# Fitting a minibinder to a haloacid dehalogenase family protein

The target was a Streptomycetaceae protein of the haloacid dehalogenase superfamily, subfamily IA, variant 3, whose third motif has DD or ED. The sequence used may represent a single domain.

Target sequence: MTQPQAPTNTPSDAAAYARGLLVTVRPGACVFDFDGTLVDTSTINIDAARATLADLGLTVPEPWLRQAPLADLTALRHLLLTDHGLPLPCTDAEFVHRARAHWLARTILVKPVPRVTALARRLAAAVPTAVASANDGHVVRAGLNAAGLAGLFPVLVAREHVTHLKPHPDAYLLAAAQLSQAPHRCLAFENTDEGVTAALAATMPVIDIRHRDWTVQNP

The site took in a helix and loop near the target's N terminus, a second helix around Leu119 and Arg122, and neighboring strands, including one around Trp214. The starting minibinder, 67 residues long, met this surface mainly with its helix and last strand.

Starting sequence: MLSDLTLTVETRRGVRRLRFRVTNRELVRLIFDIFVIFPDAVRVRMRFREVDDGDDDDDEFVILKQR

Modelled complex:
């Protein structure tokens, strides 16, 4: 079994070639998803949703809540009624206001995703970086702060900045535009099928971080 | 900032281990174009440690090629 050479030994052709490419190509940019990619929000999202419903006098089983479309109030309102007979007794704006307040009160529950955030710190030191999220901008900013990632992402594209959410490419296209980079020069990081689809639809290569071994997909 | 990088490049014909000392900018480029640089690779493991950091913990991740 033959091992590649150490740097102090005879360099390989592949190593010399790779080094040559590293010095001749302009660096790109990186675009990170928020929920489940930079930050584990699973606990805080459920706890905030439960608290919001409780304020409104509503209780649902936790397994149902874990499957619920918490980011889609039209769908949530419909499913509450059809699955539980529970009309949502407020406007969408009132629900969002309450949900945001509960989320922001619980930022201690936010956890960085260790392997992604370690890499993001290195990449942000070298190239422009952005966040592209289907979540509320106040929530994303607070979550980044709570995870110790404040200041790493000069560009933040959130729910309120785009017309169509993932799997539409809108957030990734806007992030690339704000980074002043063509989308194919950006590298996206994602943890959902919807997010991967969105990045690919934007013609942006994407790393799916969902599993222990990450996968890269190219448009 | 400099890091010591070990690449383990897996192809159908075998495994190659390569070592570099890289800046963060070079790391970005390598990740971005890993399968352009190694077109016959199916799996690449990257292990790196910051050169001036007394921390013994290495960062490591593996990237698989998708079709």
């Amino acid at each position: 079994m033959t091992q590649p050479q150490a740097p102090t030994n005879t360099p390989s052709d592949a190593a010399a070639y790779a080094r040559g490419l590293l010095v001749t190509v302009r660096p790109g940019a990186c675009v990170f998803d928020f929920d489940g990619t930079l930050v584990d929000t699973s606990t805080i999202n459920i706890d905030a949703a439960r608290a919001t419903l409780a304020d409104l006098g509503l209780t649902v089983p936790e397994p149902w809540l874990r499957q619920a479309p918490l980011a889609d109030l039209t769908a949530l309102r419909h499913l509450l009624l059809t699955d539980h007979g529970l009309p949502l007794p407020c406007t969408d704006a009132e629900f969002v206001h309450r949900a945001r307040a509960h989320w922001l009160a619980r930022t201690i529950l936010v956890k960085p995703v260790p392997r992604v955030t370690a890499l993001a710190r290195r990449l942000a030191a070298a190239v422009p970086t952005a966040v592209a999220s289907a979540n509320d901008g106040h929530v994303v900013r607070a979550g980044l702060n709570a995870a110790g990632l404040a200041g790493l992402f000069p560009v933040l594209v959130a729910r309120e900045h785009v017309t169509h959410l993932k799997p539409h490419p809108d957030a990734y296209l806007l992030a690339a535009a704000q980074l002043s980079q063509a989308p194919h020069r950006c590298l996206a990081f994602e943890n959902t099928d919807e997010g991967v689809t969105a990045a690919l639809a934007a013609t942006m290569p994407v790393i799916d971080i969902r599993h222990r071994d990450w996968t890269v997909q190219n448009p | 900032m400099l890091s010591d990088l070990t690449l383990t490049v897996e192809t159908r014909r075998g495994v190659r281990r390569l070592r570099f000392r890289v800046t963060n900018r070079e790391l970005v480029r390598l990740i971005f174009d890993i399968f352009v640089i190694f077109p016959d690779a199916v799996r690449v493991r990257m292990r790196f440690r910051e050169v001036d950091d007394g921390d013994d913990d290495d960062d490591e991740f593996v990237i698989l090629k998708q079709r």

Every structure and effect on binding described here was computed by a prediction model, and none was measured. Each trial made one change to the best binder so far, called the working design, and was compared with it.

## Trial 1: Position 62

Threonine in place of Val62, on the binder's last strand, came out ahead in the prediction and entered the working design. Both residues touched target Asp213 and formed backbone hydrogen bonds with target Trp214. Threonine keeps valine's strand-friendly branching and adds a hydroxyl, which may suit an acidic neighbor. Elsewhere, binder Arg29 gained a hydrogen bond to the backbone of target Leu21, and binder Phe32 reached target Pro205.

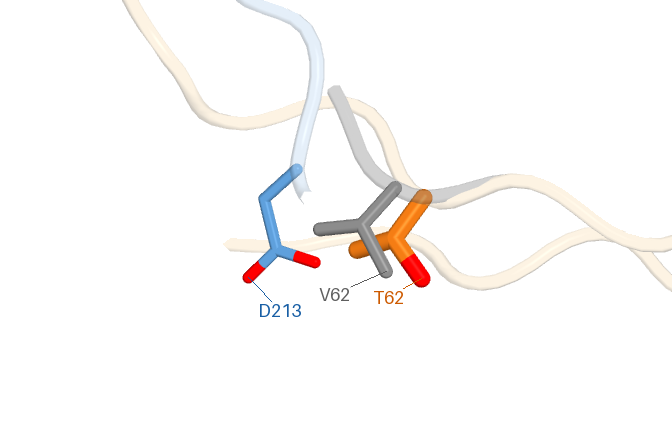
Threonine in place of Val62 beside target Asp213, with the old side chain gray, the new one orange and target residues blue. Here and below, any dashes link polar atoms that lie close in one sampled model; a bond that most other predictions lack is treated as absent in the text.

## Trial 2: Position 29

With tyrosine in place of Arg29 in the binder's helix, predicted binding was weaker, so arginine stayed. It had hydrogen-bonded to target Thr24 and the backbone of Leu21 and Val25. Tyrosine lay against target Leu22, Arg26 and Pro27 without those bonds, suggesting that a ring could not replace a flexible hydrogen bond donor here.

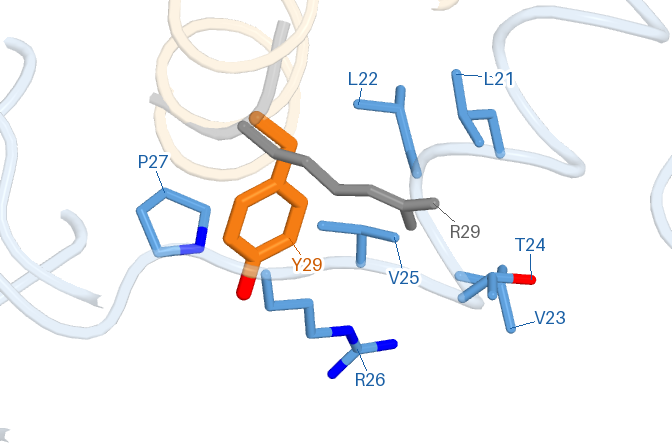
Tyrosine in place of Arg29, with target residues Leu21 through Pro27.

## Trial 3: Position 37

Threonine in place of Ile37 was predicted to be very harmful and was dropped. This helix residue had rested against target Leu21, and the model could not place the variant reliably. A smaller, more polar side chain may have weakened a needed hydrophobic contact.

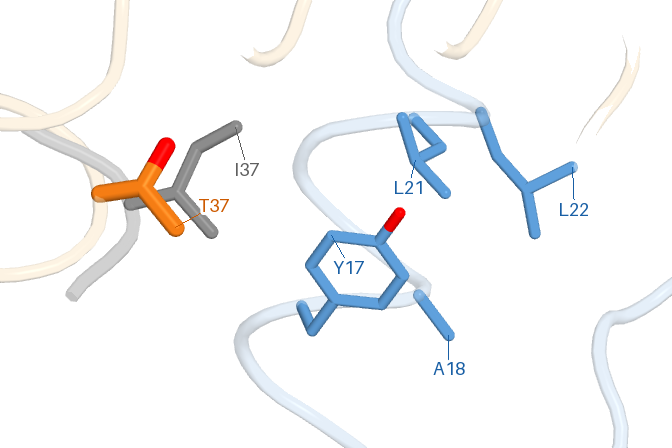
Threonine in place of Ile37, near target Tyr17, Ala18, Leu21 and Leu22.

## Trial 4: Position 26

Tryptophan in place of Glu26 came out behind in the prediction and was not kept. From the helix, glutamate had formed a salt bridge with target Arg19 and touched Leu22. Tryptophan met target Arg26 and Pro27 instead, the binder shifted, and its Ile31 lost contact with target Leu119. Either the missing charge or the added bulk could have been responsible.

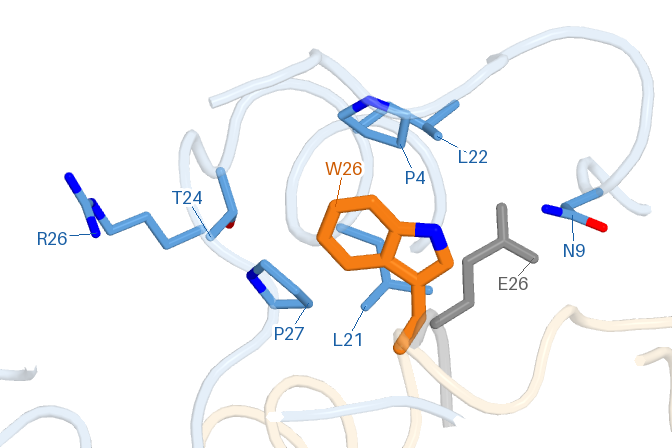
Tryptophan in place of Glu26, with target residues including Leu22, Arg26 and Pro27.

## Trial 5: Position 28

Leucine in place of Val28 was predicted to be helpful and joined the working design. Valine had sat among target Pro27, Leu123 and Val127. Leucine kept those neighbors and also reached target Cys30, so it probably filled this hydrophobic pocket more fully. Leucine also generally suits a helix better than valine.

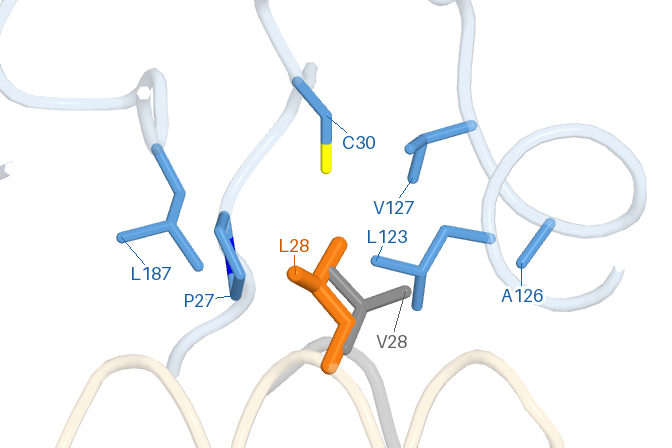
Leucine in place of Val28, among target Pro27, Cys30, Leu123 and Val127.

## Trial 6: Position 20

Glutamate in place of Phe20, on the binder's second strand, made predicted binding much weaker, and phenylalanine remained. The ring had lain against target Ala15 and Arg19, whereas glutamate touched only Ala15. Binder Arg21 also lost its backbone hydrogen bond to target Arg19. A charged group was apparently a poor substitute for the broad nonpolar ring, even with an arginine nearby.

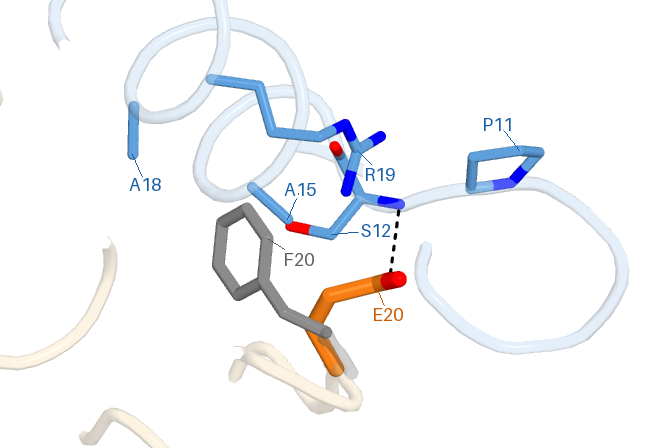
Glutamate in place of Phe20, near target Ala15, Ala18 and Arg19.

## Trial 7: Position 33

Asparagine in place of Asp33 came out ahead in the prediction and was carried forward. Aspartate had made no consistent contact from its place in the helix. Asparagine touched target Thr24 and hydrogen-bonded to the backbone of Val25, plausibly because its amide can donate a hydrogen bond while a charged carboxylate cannot.

The binder's second strand also changed partners. Its Arg16 formed a salt bridge with target Asp13, its Arg19 made a backbone hydrogen bond to target Asn9, and its Phe20 moved from target Ala15 to Tyr17.

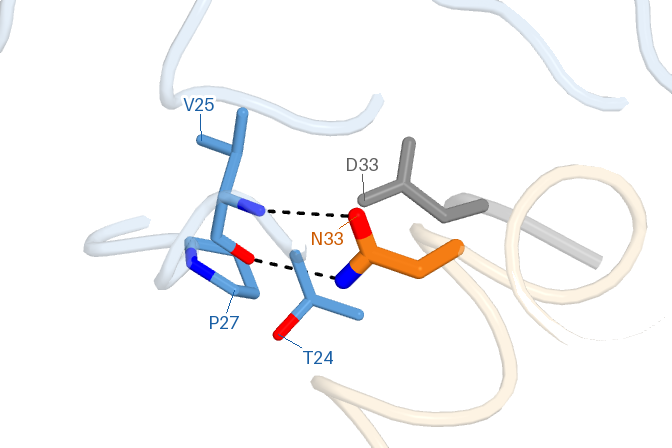
Asparagine in place of Asp33, beside target Thr24, Val25 and Pro27.

## Trial 8: Position 32

Predicted binding was weaker with methionine in place of Phe32, and the change was discarded. The ring had projected from the helix to touch target Val25, Pro27, Arg185, Leu187 and Pro205. Methionine retained only Arg185 and Leu187, so a slender chain seemed unable to cover this wide patch.

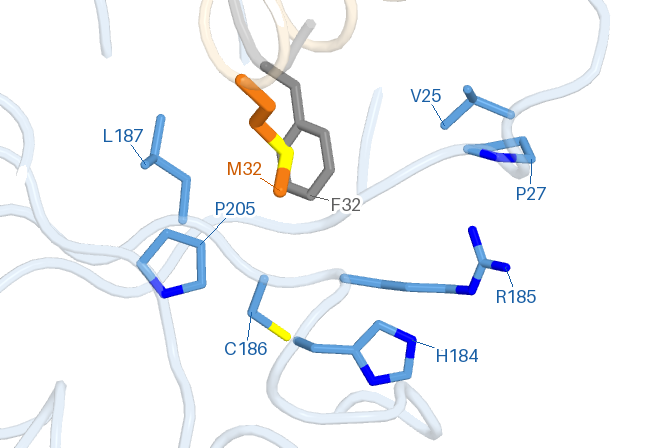
Methionine in place of Phe32, with target Val25, Pro27, Arg185, Leu187 and Pro205.

## Trial 9: Position 60

Isoleucine in place of Glu60, on the binder's last strand, was predicted to be harmful, so glutamate stayed. Both residues only grazed target Arg115, and the contacts did not explain the result.

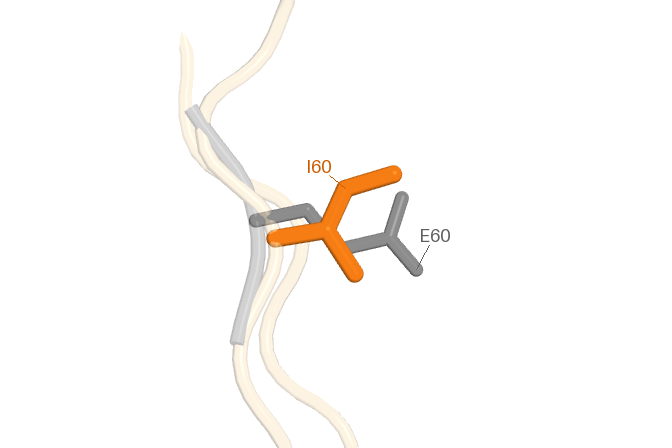
Isoleucine in place of Glu60, with no target residue close enough to be drawn.

## Trial 10: Position 31

Tyrosine in place of Ile31 came out far behind in the prediction and was set aside. Isoleucine had joined the binder's helix to target Leu119, but the variant had no dependable modelled position on the target. The longer ring and its hydroxyl may have been hard to fit into this nonpolar spot.

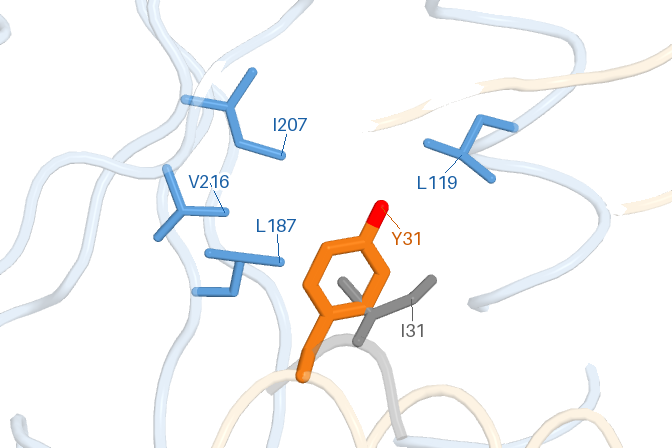
Tyrosine in place of Ile31, near target Leu119, Leu187, Ile207 and Val216.

## Trial 11: Position 32

Tryptophan in place of Phe32 left predicted binding about the same, and the working design kept phenylalanine. The larger ring preserved the old contacts and added target His184 and Cys186, while binder Ile63 and Leu64 lost contact with target Val216 and Asp213, respectively. Together with the methionine result, this suggested that the patch favored an aromatic ring but did not reward extra size.

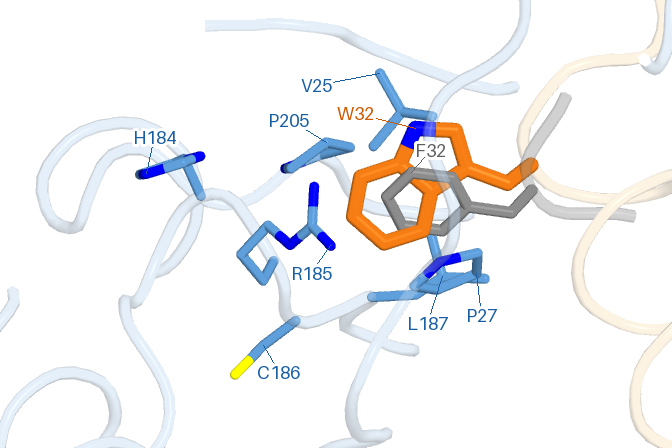
Tryptophan in place of Phe32, with target Val25, Pro27, His184 through Leu187, and Pro205.

## Trial 12: Position 33

Arginine in place of Asn33 made predicted binding much weaker and was not adopted. It touched target Val25 but lost asparagine's hydrogen bond to that backbone and its contact with Thr24. The binder shifted, and its Leu28 parted from target Cys30. Arginine can donate hydrogen bonds too, but was perhaps too long to do so here.

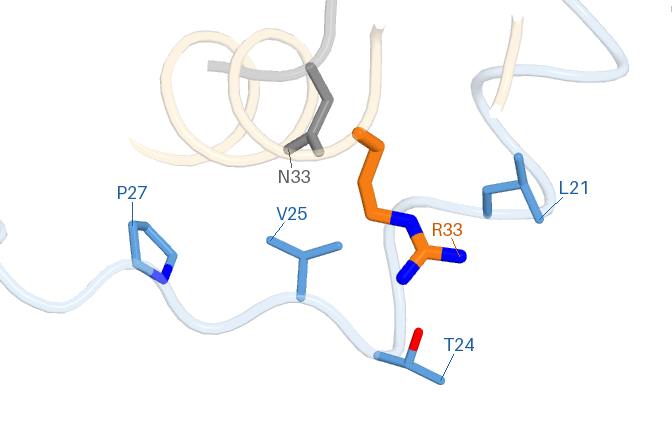
Arginine in place of Asn33, near target Leu21, Thr24, Val25 and Pro27.

## Trial 13: Position 3

Glutamate in place of Ser3, on the binder's first strand, was predicted to be harmless but no improvement, so serine remained. A hydrogen bond to target Arg122 became a salt bridge. That arginine already had an acidic partner in binder Asp59, which may have limited the value of another.

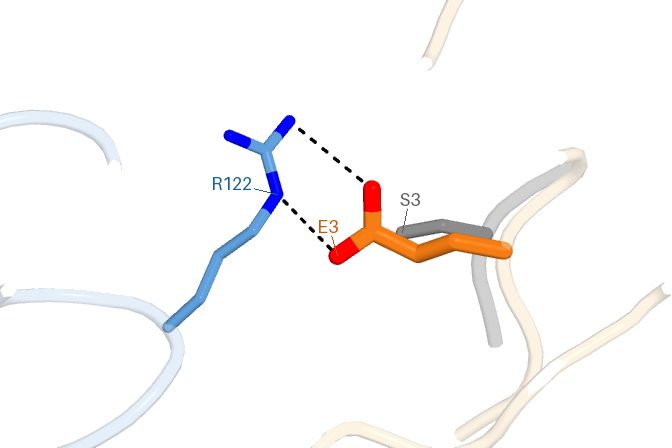
Glutamate in place of Ser3, beside target Arg122.

## Trial 14: Position 33

Alanine in place of Asn33 came out far behind in the prediction, and asparagine stayed. The binder took up a different position, with alanine against target Leu21 and the links to Thr24 and Val25 gone. Since aspartate, arginine and alanine all fared worse, asparagine's advantage probably lay in pairing a short reach with a hydrogen bond donor.

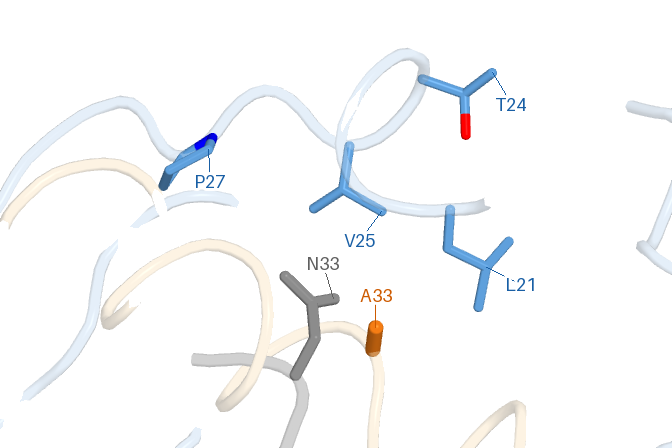
Alanine in place of Asn33, near target Leu21, Thr24, Val25 and Pro27.

## Trial 15: Position 16

With asparagine in place of Arg16, on the binder's second strand, predicted binding was essentially unchanged, and arginine was retained. The salt bridge with target Asp13 gave way to a glancing contact, suggesting that this charge pair had contributed little.

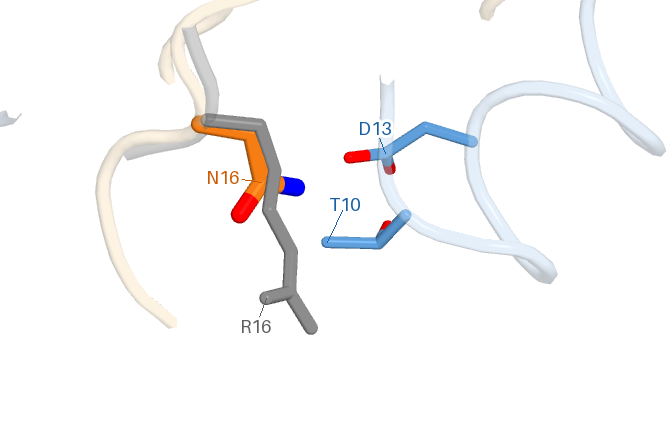
Asparagine in place of Arg16, near target Thr10 and Asp13.

## Trial 16: Position 27

Aspartate in place of Leu27 was predicted to be very harmful and was left out. Leucine had only brushed target Leu119 and Arg122, yet the model found no convincing placement for the variant. Such light contacts did not account for the loss, though aspartate may have unsettled the helix or put a charge in nonpolar surroundings.

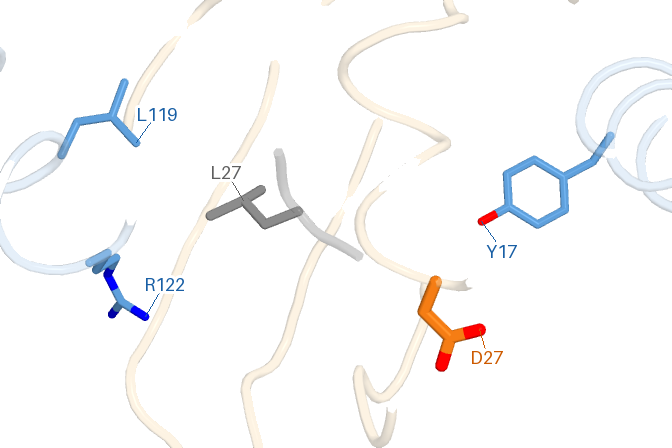
Aspartate in place of Leu27, with the variant laid onto the earlier design's pose near target Tyr17, Leu119 and Arg122.

## The final design

The best design overall emerged from trial 7 and carried leucine in place of Val28, asparagine in place of Asp33 and threonine in place of Val62. It came out far ahead of the start in the prediction, with a confidently modelled interface.

Final sequence: MLSDLTLTVETRRGVRRLRFRVTNRELLRLIFNIFVIFPDAVRVRMRFREVDDGDDDDDEFTILKQR

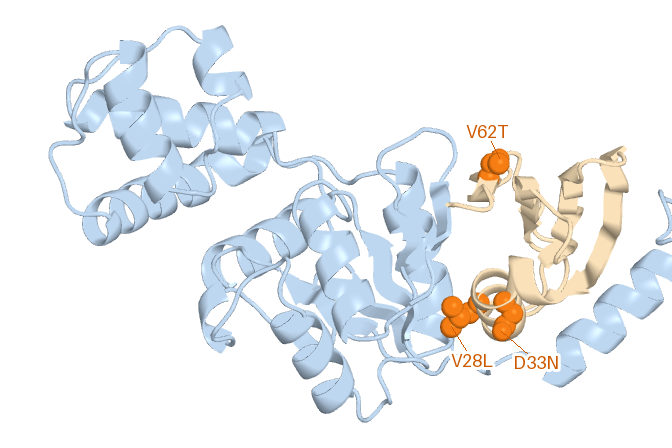
The whole final complex, with the target pale blue, the binder pale orange and the side chains that differ from the start as orange spheres.

## What this target wants from a binder

The predictions favored a helix with well-fitted hydrophobic side chains. On the binder, that meant leucine at 28 for the pocket around target Leu123, isoleucine at 31 against target Leu119, an aromatic ring at 32 against target Leu187, and isoleucine at 37 against the target's N-terminal helix. Beside these, binder Arg29 and Asn33 supplied hydrogen bonds to the target's Leu21 to Val25 stretch.

The binder's last strand paired with the backbone of target Trp214, with threonine preferred to valine at 62. Keeping binder Phe20, Glu26, Leu27 and Glu60 was also favored, though each was compared with only one alternative. Salt bridges from binder positions 3 and 16 made little predicted difference.

The changes to avoid, according to the predictions, were acids at binder positions 20 and 27, tryptophan at 26, tyrosine at 29 or 31, methionine at 32, threonine at 37 and isoleucine at 60. At 33, aspartate, arginine and alanine all fell short of asparagine.